# A helix and a strand against FabZ

The starting design was a 93-residue minibinder that sat with one helix and one strand against its target, the 3-hydroxyacyl-[acyl-carrier-protein] dehydratase FabZ from Planctomycetota. All structures and outcomes described here were computed, and none was measured in an experiment.

Target sequence: MRWFWIDRFIEFESGSYAKSVKNVTLAEEHLHDHFPGFPVMPGSLMIEGLAQTGGILLGEINDFEHIVILAKVPQMTFHSWACPGDQLIYTAKITNAGEEGGAVDVTAMVGDRLVAEGSIIFVHLDQSDSEFGAIDQKNFVFSMNLLGILDVGKAGTGEDQA

Starting design: SKRIVRLTVKQRNGRLRITVYDSETGREFTFIIPFDPDNPEAAYDAARDELYRRIGPRNIRTHEHLALIRRLIDHGLLTDGSEFIFTYIEDLN

Modelled complex:
Amino acid sequence: MRWFWIDRFIEFESGSYAKSVKNVTLAEEHLHDHFPGFPVMPGSLMIEGLAQTGGILLGEINDFEHIVILAKVPQMTFHSWACPGDQLIYTAKITNAGEEGGAVDVTAMVGDRLVAEGSIIFVHLDQSDSEFGAIDQKNFVFSMNLLGILDVGKAGTGEDQA
Amino acid sequence: SKRIVRLTVKQRNGRLRITVYDSETGREFTFIIPFDPDNPEAAYDAARDELYRRIGPRNIRTHEHLALIRRLIDHGLLTDGSEFIFTYIEDLN
Repeated sequence: MRWFWIDRFIEFESGSYAKSVKNVTLAEEHLHDHFPGFPVMPGSLMIEGLAQTGGILLGEINDFEHIVILAKVPQMTFHSWACPGDQLIYTAKITNAGEEGGAVDVTAMVGDRLVAEGSIIFVHLDQSDSEFGAIDQKNFVFSMNLLGILDVGKAGTGEDQA
Repeated sequence: SKRIVRLTVKQRNGRLRITVYDSETGREFTFIIPFDPDNPEAAYDAARDELYRRIGPRNIRTHEHLALIRRLIDHGLLTDGSEFIFTYIEDLN
């Protein structure tokens, strides 16, 4: 599940916003099952990537001391399709952050084309919570093992290019 | 001109309330199915049967709705009191 819904971060401003990338490829098996004869990135999987982008952004604020769980998607609007060969740019901007959780506004873009926009609400659980393992099976869980993706984002688009 | 399709999924008191609006027809339909978190596959199957009957199995929106419902189920997001609103916009030229 790690990296499955986003490929890397390309911008990351702690406490503020982040941008990530998902390249849509024809080899992705879920595109072939989604709508026979029309392989498009399902809206459901864009929500996965947007949630990972926002959840990692929120979790980073407190160095992932809390488990960040997707709690609600109050609304999501899909304006156009993303197809194989497209590069989706996901943006998450914090609208609320606190001890109980947080919220982000999100967009998905292919070039200048708006593909999706909406909002996502997350809640925090302490890692000492006895329900940690059960939550990991059933919910979006953003953990320390995703922190390496933040370093890839910095390496991929700016700081490491000579 | 734009066509707007909206899917609303709400879980409360062991039931899913699923509403679909389509601006092209100007119509909205709602159905309610049992939801048991220990047997969520039954709810998925019931939702699929209703969406197949109401919209059709060959309509891309049926597949989008079912894919969204599947992810909500698989990630355990359909907790008591949860609500999800998904809107699809198409340019009709």

The binder's second helix ran from I60 and R61, near the target's aromatic loop residues F35, F38 and W81, to R71 and H75, which met target E48. Just beyond the helix, binder L77 touched target L70. The binder's fourth strand, from F84 to I89, lay alongside a target strand and formed backbone hydrogen bonds with its M76 and F78. Each mutant was made from the running best, initially this design, and compared with it.

## The ends of the helix

Binder I60 rested against the rings of target F35, F38 and W81, and the swap I60E put a glutamate there. The predicted effect was strongly negative. The mutant could not be placed reliably on the target, probably because a carboxylate gives up favorable contact with water among aromatic rings and gains little in return.

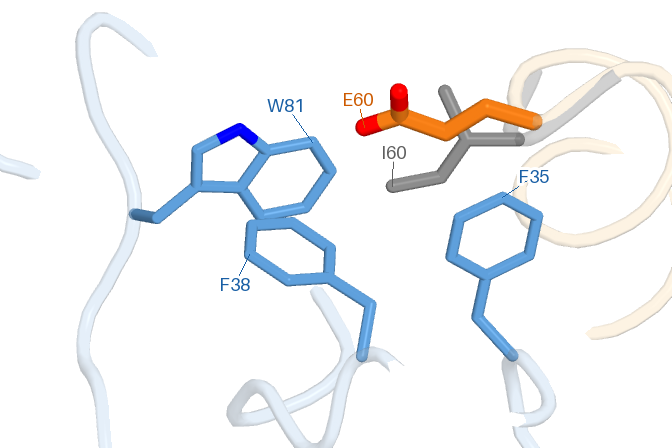
I60E laid onto the earlier design's pose, with the old side chain in gray, the new one in orange and target F35, F38 and W81 in blue. Throughout, dashed lines are the polar contacts of just the one model drawn; some don't hold up in repeat predictions, and the text doesn't count them.

At the other end of the helix, H75Y replaced a binder histidine that hydrogen-bonded to target E48 and lay against both E48 and F140. The modelled interface was about as good as before. Tyrosine kept only the contact with E48, without the hydrogen bond, which suggested that this bond contributed little. The swap was not kept.

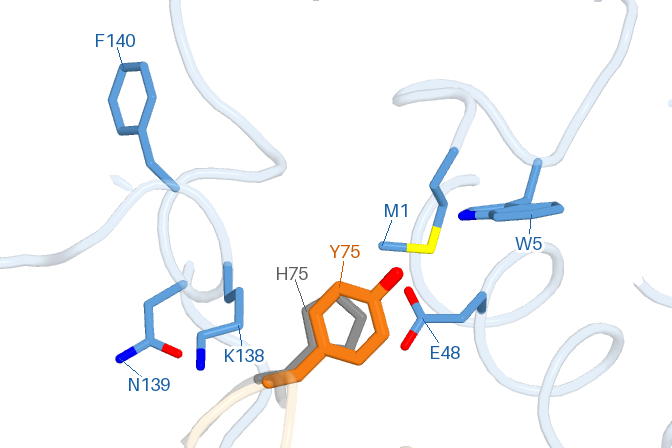
H75Y with nearby target residues, including W5, E48 and F140.

## The middle of the helix and the following loop

One mutant combined E64L and L77D. Binder E64 had hydrogen-bonded to target H34 and the backbone of G43 while touching W81, and L77 had leaned on target L70. The modelled interface deteriorated sharply, and no dependable binding position emerged. One swap removed hydrogen-bonding atoms and the other put a charge beside a leucine, so either or both could have been responsible.

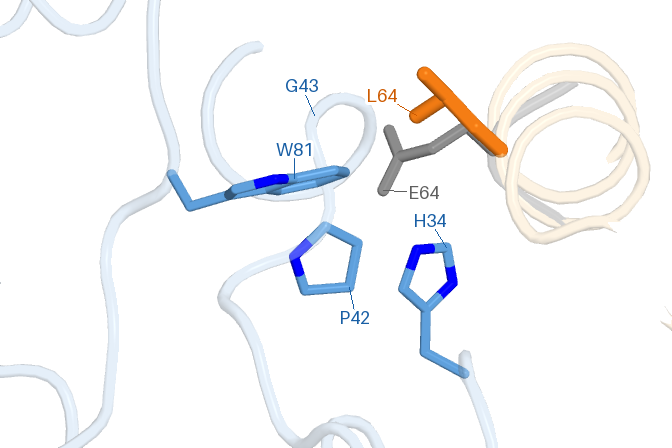
E64L from the double mutant, overlaid on the earlier pose beside target H34, P42, G43 and W81.

The single swap L77R changed the binder's loop contact with target L70 from leucine to arginine. This mutant was far inferior by the score, and its placement was uncertain. A long, charged side chain was presumably a poor substitute in a hydrophobic contact between two leucines.

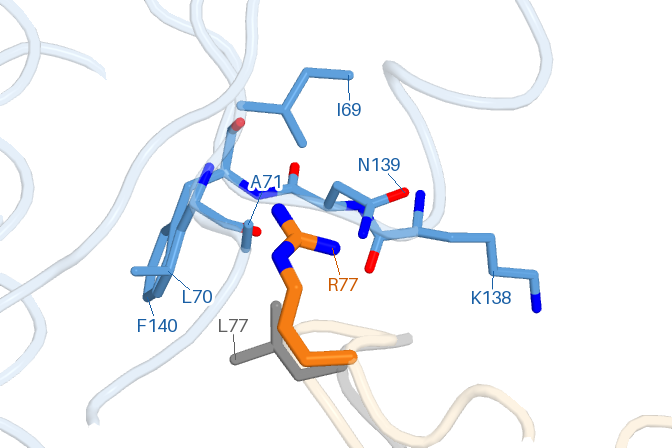
L77R overlaid on the earlier pose, near target I69, L70, A71 and F140.

Binder A67 only grazed target H34 and S44, and A67V added two methyl groups to it. The swap was expected to reduce affinity greatly. With no trustworthy model of the complex, the cause could only be inferred: there may have been too little room for valine, whose branching near the backbone also suits a helix less well than alanine does.

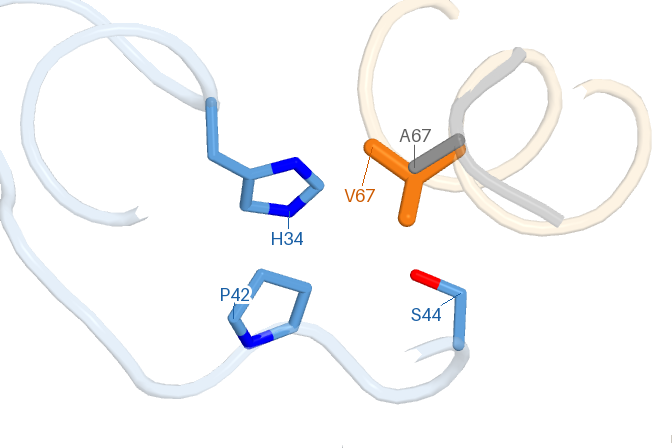
A67V superimposed on the earlier pose, facing target H34, P42 and S44.

## The aromatic loops and the start of the strand

I60V shortened the binder side chain that touched target F35, F38 and W81. The predicted effect was neutral, and isoleucine stayed. Valine still met F35 and F38 but no longer reached W81. Taken with I60E, this suggested that hydrophobic character mattered more here than exact length.

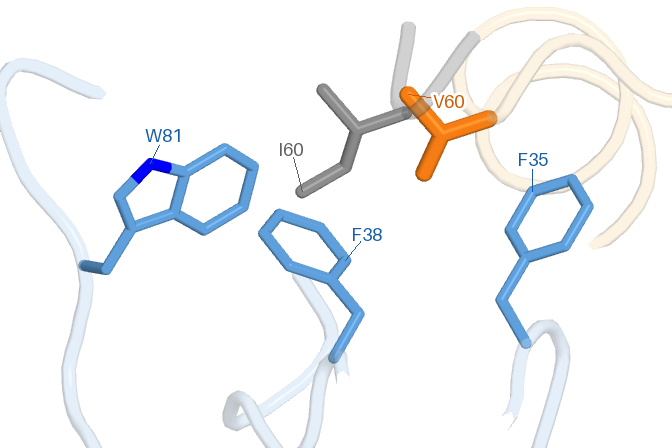
I60V beside target F35, F38 and W81.

E64R was paired with F84A, altering both the binder glutamate that bonded to target H34 and G43 and the strand phenylalanine that lay over target K72 and V73. By the score, the pair was far inferior to the running best, and no credible arrangement of the complex was found. Reversing the charge at position 64 could well have disrupted its hydrogen bonds, but that effect could not be separated from the loss of the ring at 84.

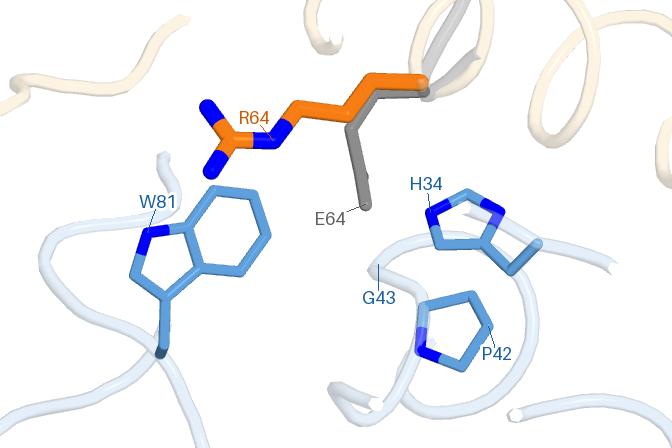
E64R from the double mutant, laid onto the earlier pose with target H34, P42, G43 and W81.

## Around target E48

H75L put a nonpolar side chain in place of the binder histidine that bonded to target E48 and touched F140. Expected affinity was essentially unchanged, and the swap was set aside. Leucine stayed in contact with E48, while farther along the helix binder E64 lost its hydrogen bond to target H34 and gained contact with F35. Position 75 apparently did not need a polar group.

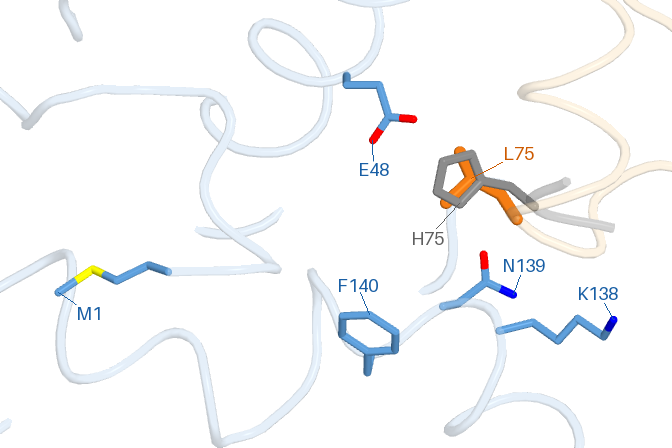
H75L near target M1, E48 and F140.

H75N exchanged the same histidine, the neighbor of target E48 and F140, for a small amide. The modelled interface neither improved nor deteriorated appreciably, so histidine remained. Asparagine hydrogen-bonded to E48 without the ring's other contacts, and binder E64 traded contacts as it had with H75L. Either a hydrogen bond or simple contact with E48 seemed sufficient, perhaps because binder R71 already held that glutamate in a salt bridge.

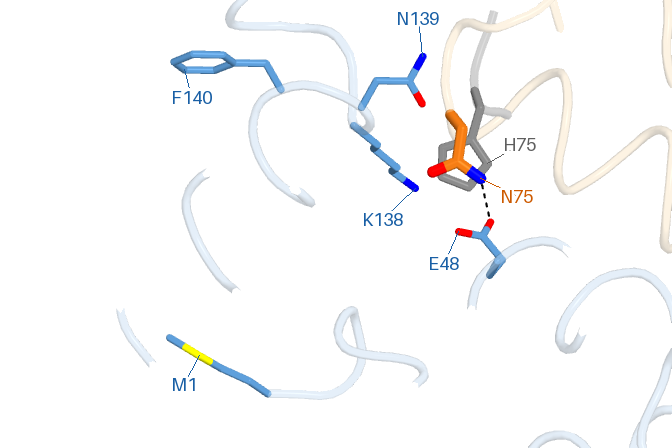
H75N with target E48, N139 and F140 among the residues shown.

Another mutant joined H75Y to F84W, enlarging the binder rings that met target E48 and F140 on one side and K72 and V73 on the other. The predicted effect was negative and large, with no reliable placement of the binder. Because H75Y alone had been neutral, suspicion fell on F84W, whose indole may have been too bulky for the start of the strand. An effect peculiar to the combination remained possible.

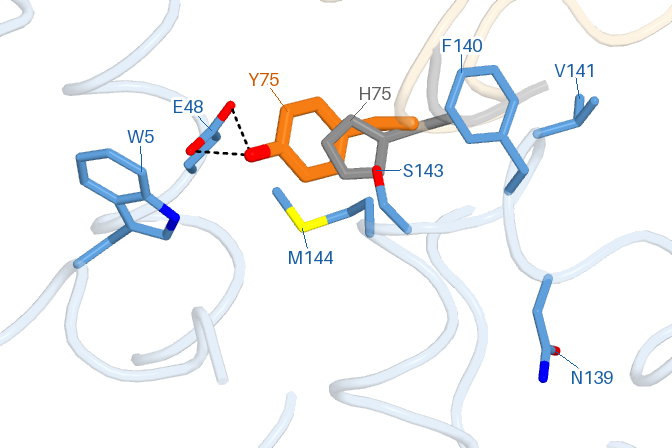
H75Y in the double mutant, with target residues including W5, E48, F140 and M144.

## Beside target W81 and F78

Binder R61 lay against target W81, and R61F replaced it with phenylalanine. The modelled interface improved greatly, and this mutant became the running best. F61 kept the same partner, probably offering the tryptophan a more rigid and hydrophobic surface than arginine had. Elsewhere, binder Y88 came into contact with W81, binder E90 formed a hydrogen bond to it, and binder H75 reached target L70, while binder F84 lost touch with target K72. Some of the benefit may therefore have come from a closer fit all around the tryptophan.

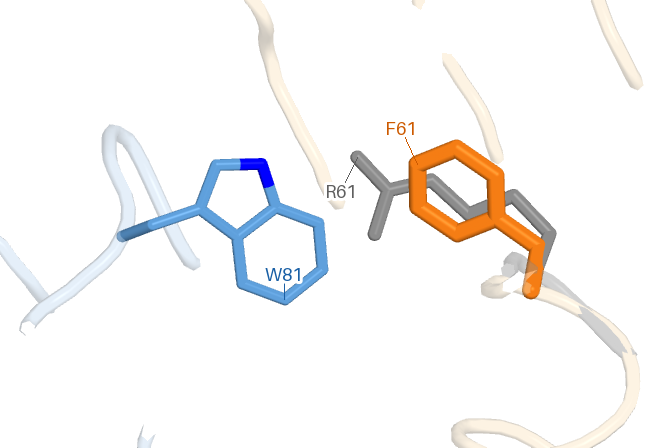
R61F next to target W81.

With F61 in place, A67G and Y88F were made together. Binder A67 had lightly brushed target H34 and S44, and Y88 had touched target F78 and W81. The pair was superior by the score, and both swaps were carried forward. G67 retained only a marginal contact with S44, and F88 touched F78 but not W81. Removing a methyl group may have eased the approach of the helix, and removing a hydroxyl may have suited the nonpolar surroundings of F78, but neither swap was tested alone.

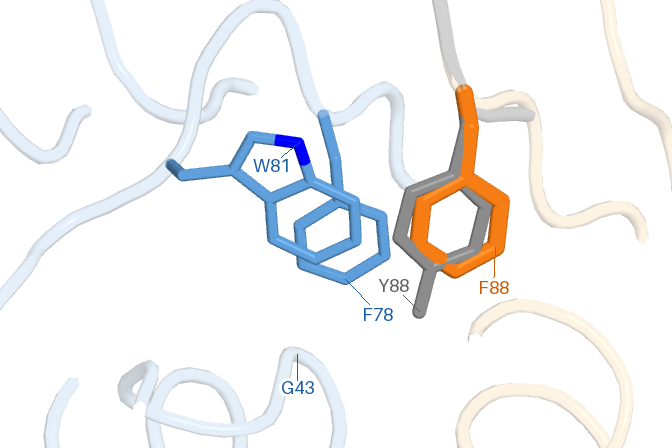
Y88F from the double mutant, with target G43, F78 and W81.

L68H introduced an imidazole ring where a binder leucine met target S44. The predicted effect was negligible, and leucine was retained. Histidine touched target G43 and F78 as well as S44, and binder F88 gained contact with target S80 and W81. However, binder F86 parted from target M76, and binder E90 lost its hydrogen bond to W81. These gains and losses may have roughly cancelled.

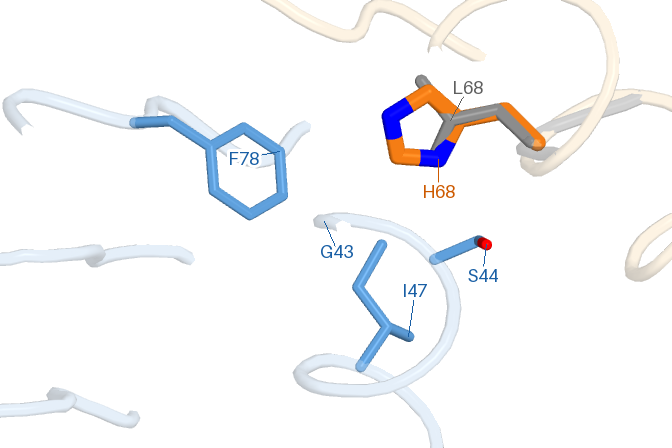
L68H among target G43, S44, I47 and F78.

## The paired strands

Binder T87 formed backbone hydrogen bonds with target M76 and F78 and rested against T77. Its swap to glutamine, T87Q, was expected to reduce affinity and was not kept. Q87 preserved all those contacts, so they did not explain the result. Binder F84 regained target K72, and the bond from binder E90 to target W81 disappeared, as it also had in the neutral L68H mutant. One possibility was that threonine, which favors an extended backbone, held the strand in shape better.

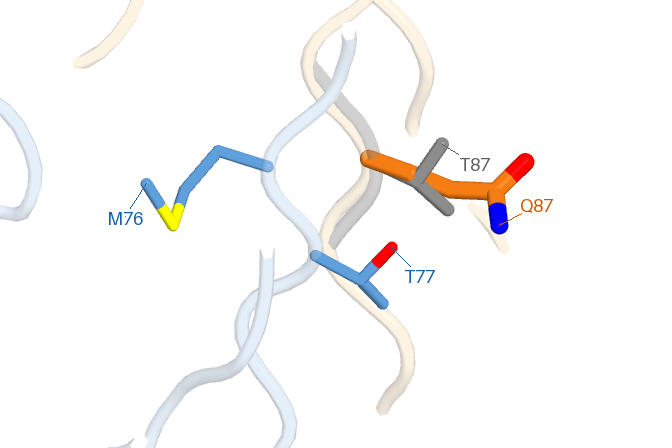
T87Q across from target M76 and T77.

In the running best, binder F84 touched only target V73, and F84S replaced its ring with a small polar side chain. The predicted effect was positive, making this mutant the new running best. S84 formed a hydrogen bond to the backbone of V73. Backbone groups at the edge of a sheet often lack partners, and satisfying one was plausibly worth more than covering the spot with a ring.

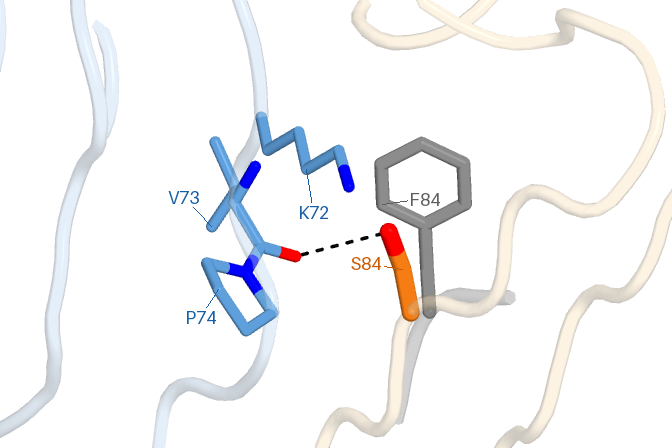
F84S beside target K72, V73 and P74.

S84L then put leucine in place of the binder serine that bonded to the backbone of target V73. The modelled interface deteriorated severely, and serine stayed. L84 found no lasting contact with the target, the binder shifted, and binder H63 no longer rested against target H34. Leucine seemed to supply neither the hydrogen bond of serine nor the flat contact surface of phenylalanine.

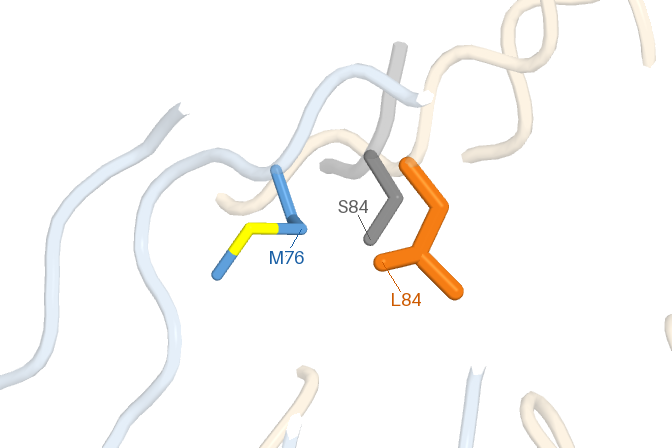
S84L with target M76, the old binder laid onto the new pose.

## Behind the contact surface

I33V trimmed a residue in the binder's third strand that had no persistent contact with the target. By the score, the mutant was level with the running best, and it was not adopted. V33 likewise stayed clear of the target, although binder F86 gained contact with target V73. A conservative change away from the interface was apparently easy to absorb.

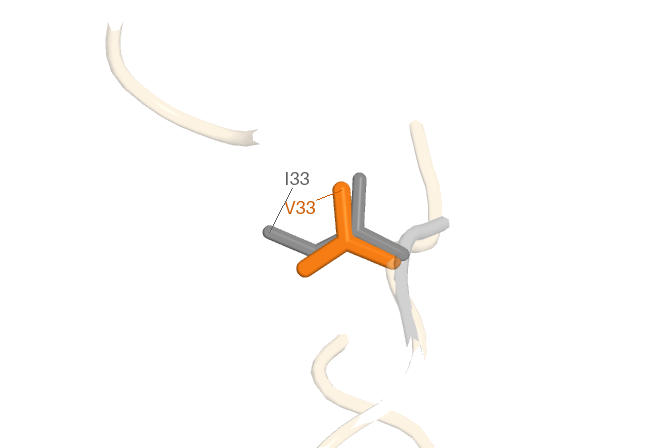
I33V in the binder, with no target residue close enough to be drawn.

## The interface as a whole

The best design overall carried R61F, A67G, F84S and Y88F. It was far superior to the starting design by the score, and its interface was predicted with confidence.

Final design: SKRIVRLTVKQRNGRLRITVYDSETGREFTFIIPFDPDNPEAAYDAARDELYRRIGPRNIFTHEHLGLIRRLIDHGLLTDGSESIFTFIEDLN

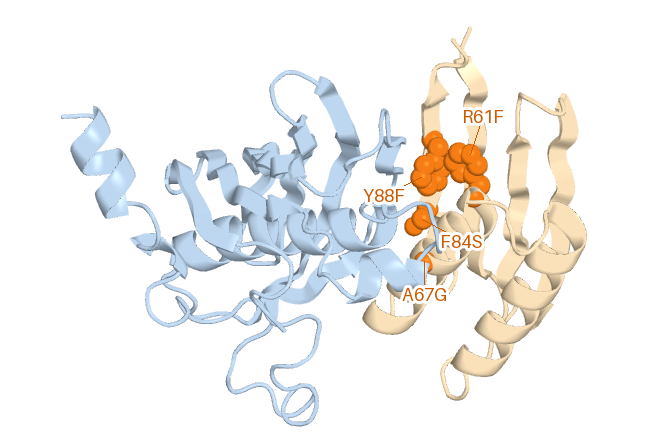
The whole final complex, with the target in pale blue, the binder in pale orange and the side chains that differ from the start as orange spheres.

Against this target, the predictions favored a helix that presented hydrophobic side chains to the aromatic loops: isoleucine or valine at binder position 60 for target F35 and F38, and phenylalanine at 61 for target W81. They also favored a very small residue at 67 and leucine at 77 against target L70. Binder E64 hydrogen-bonded to target H34 and G43, though it was only ever replaced in double mutants, and the salt bridge from binder R71 to target E48 was never tested. Position 75 accepted varied side chains, and 68 took histidine about as well as leucine.

Along the strand, the predictions favored backbone pairing with target M76 and F78, with serine at binder position 84 to meet the backbone of target V73 and threonine at 87 beside target T77. In the best design, binder F86 covered target I47 and M76, and binder F88 covered target F78. The choices to avoid, according to the models, were charged residues such as glutamate at 60 or arginine at 77, valine at 67, glutamine at 87, and leucine or probably tryptophan at 84.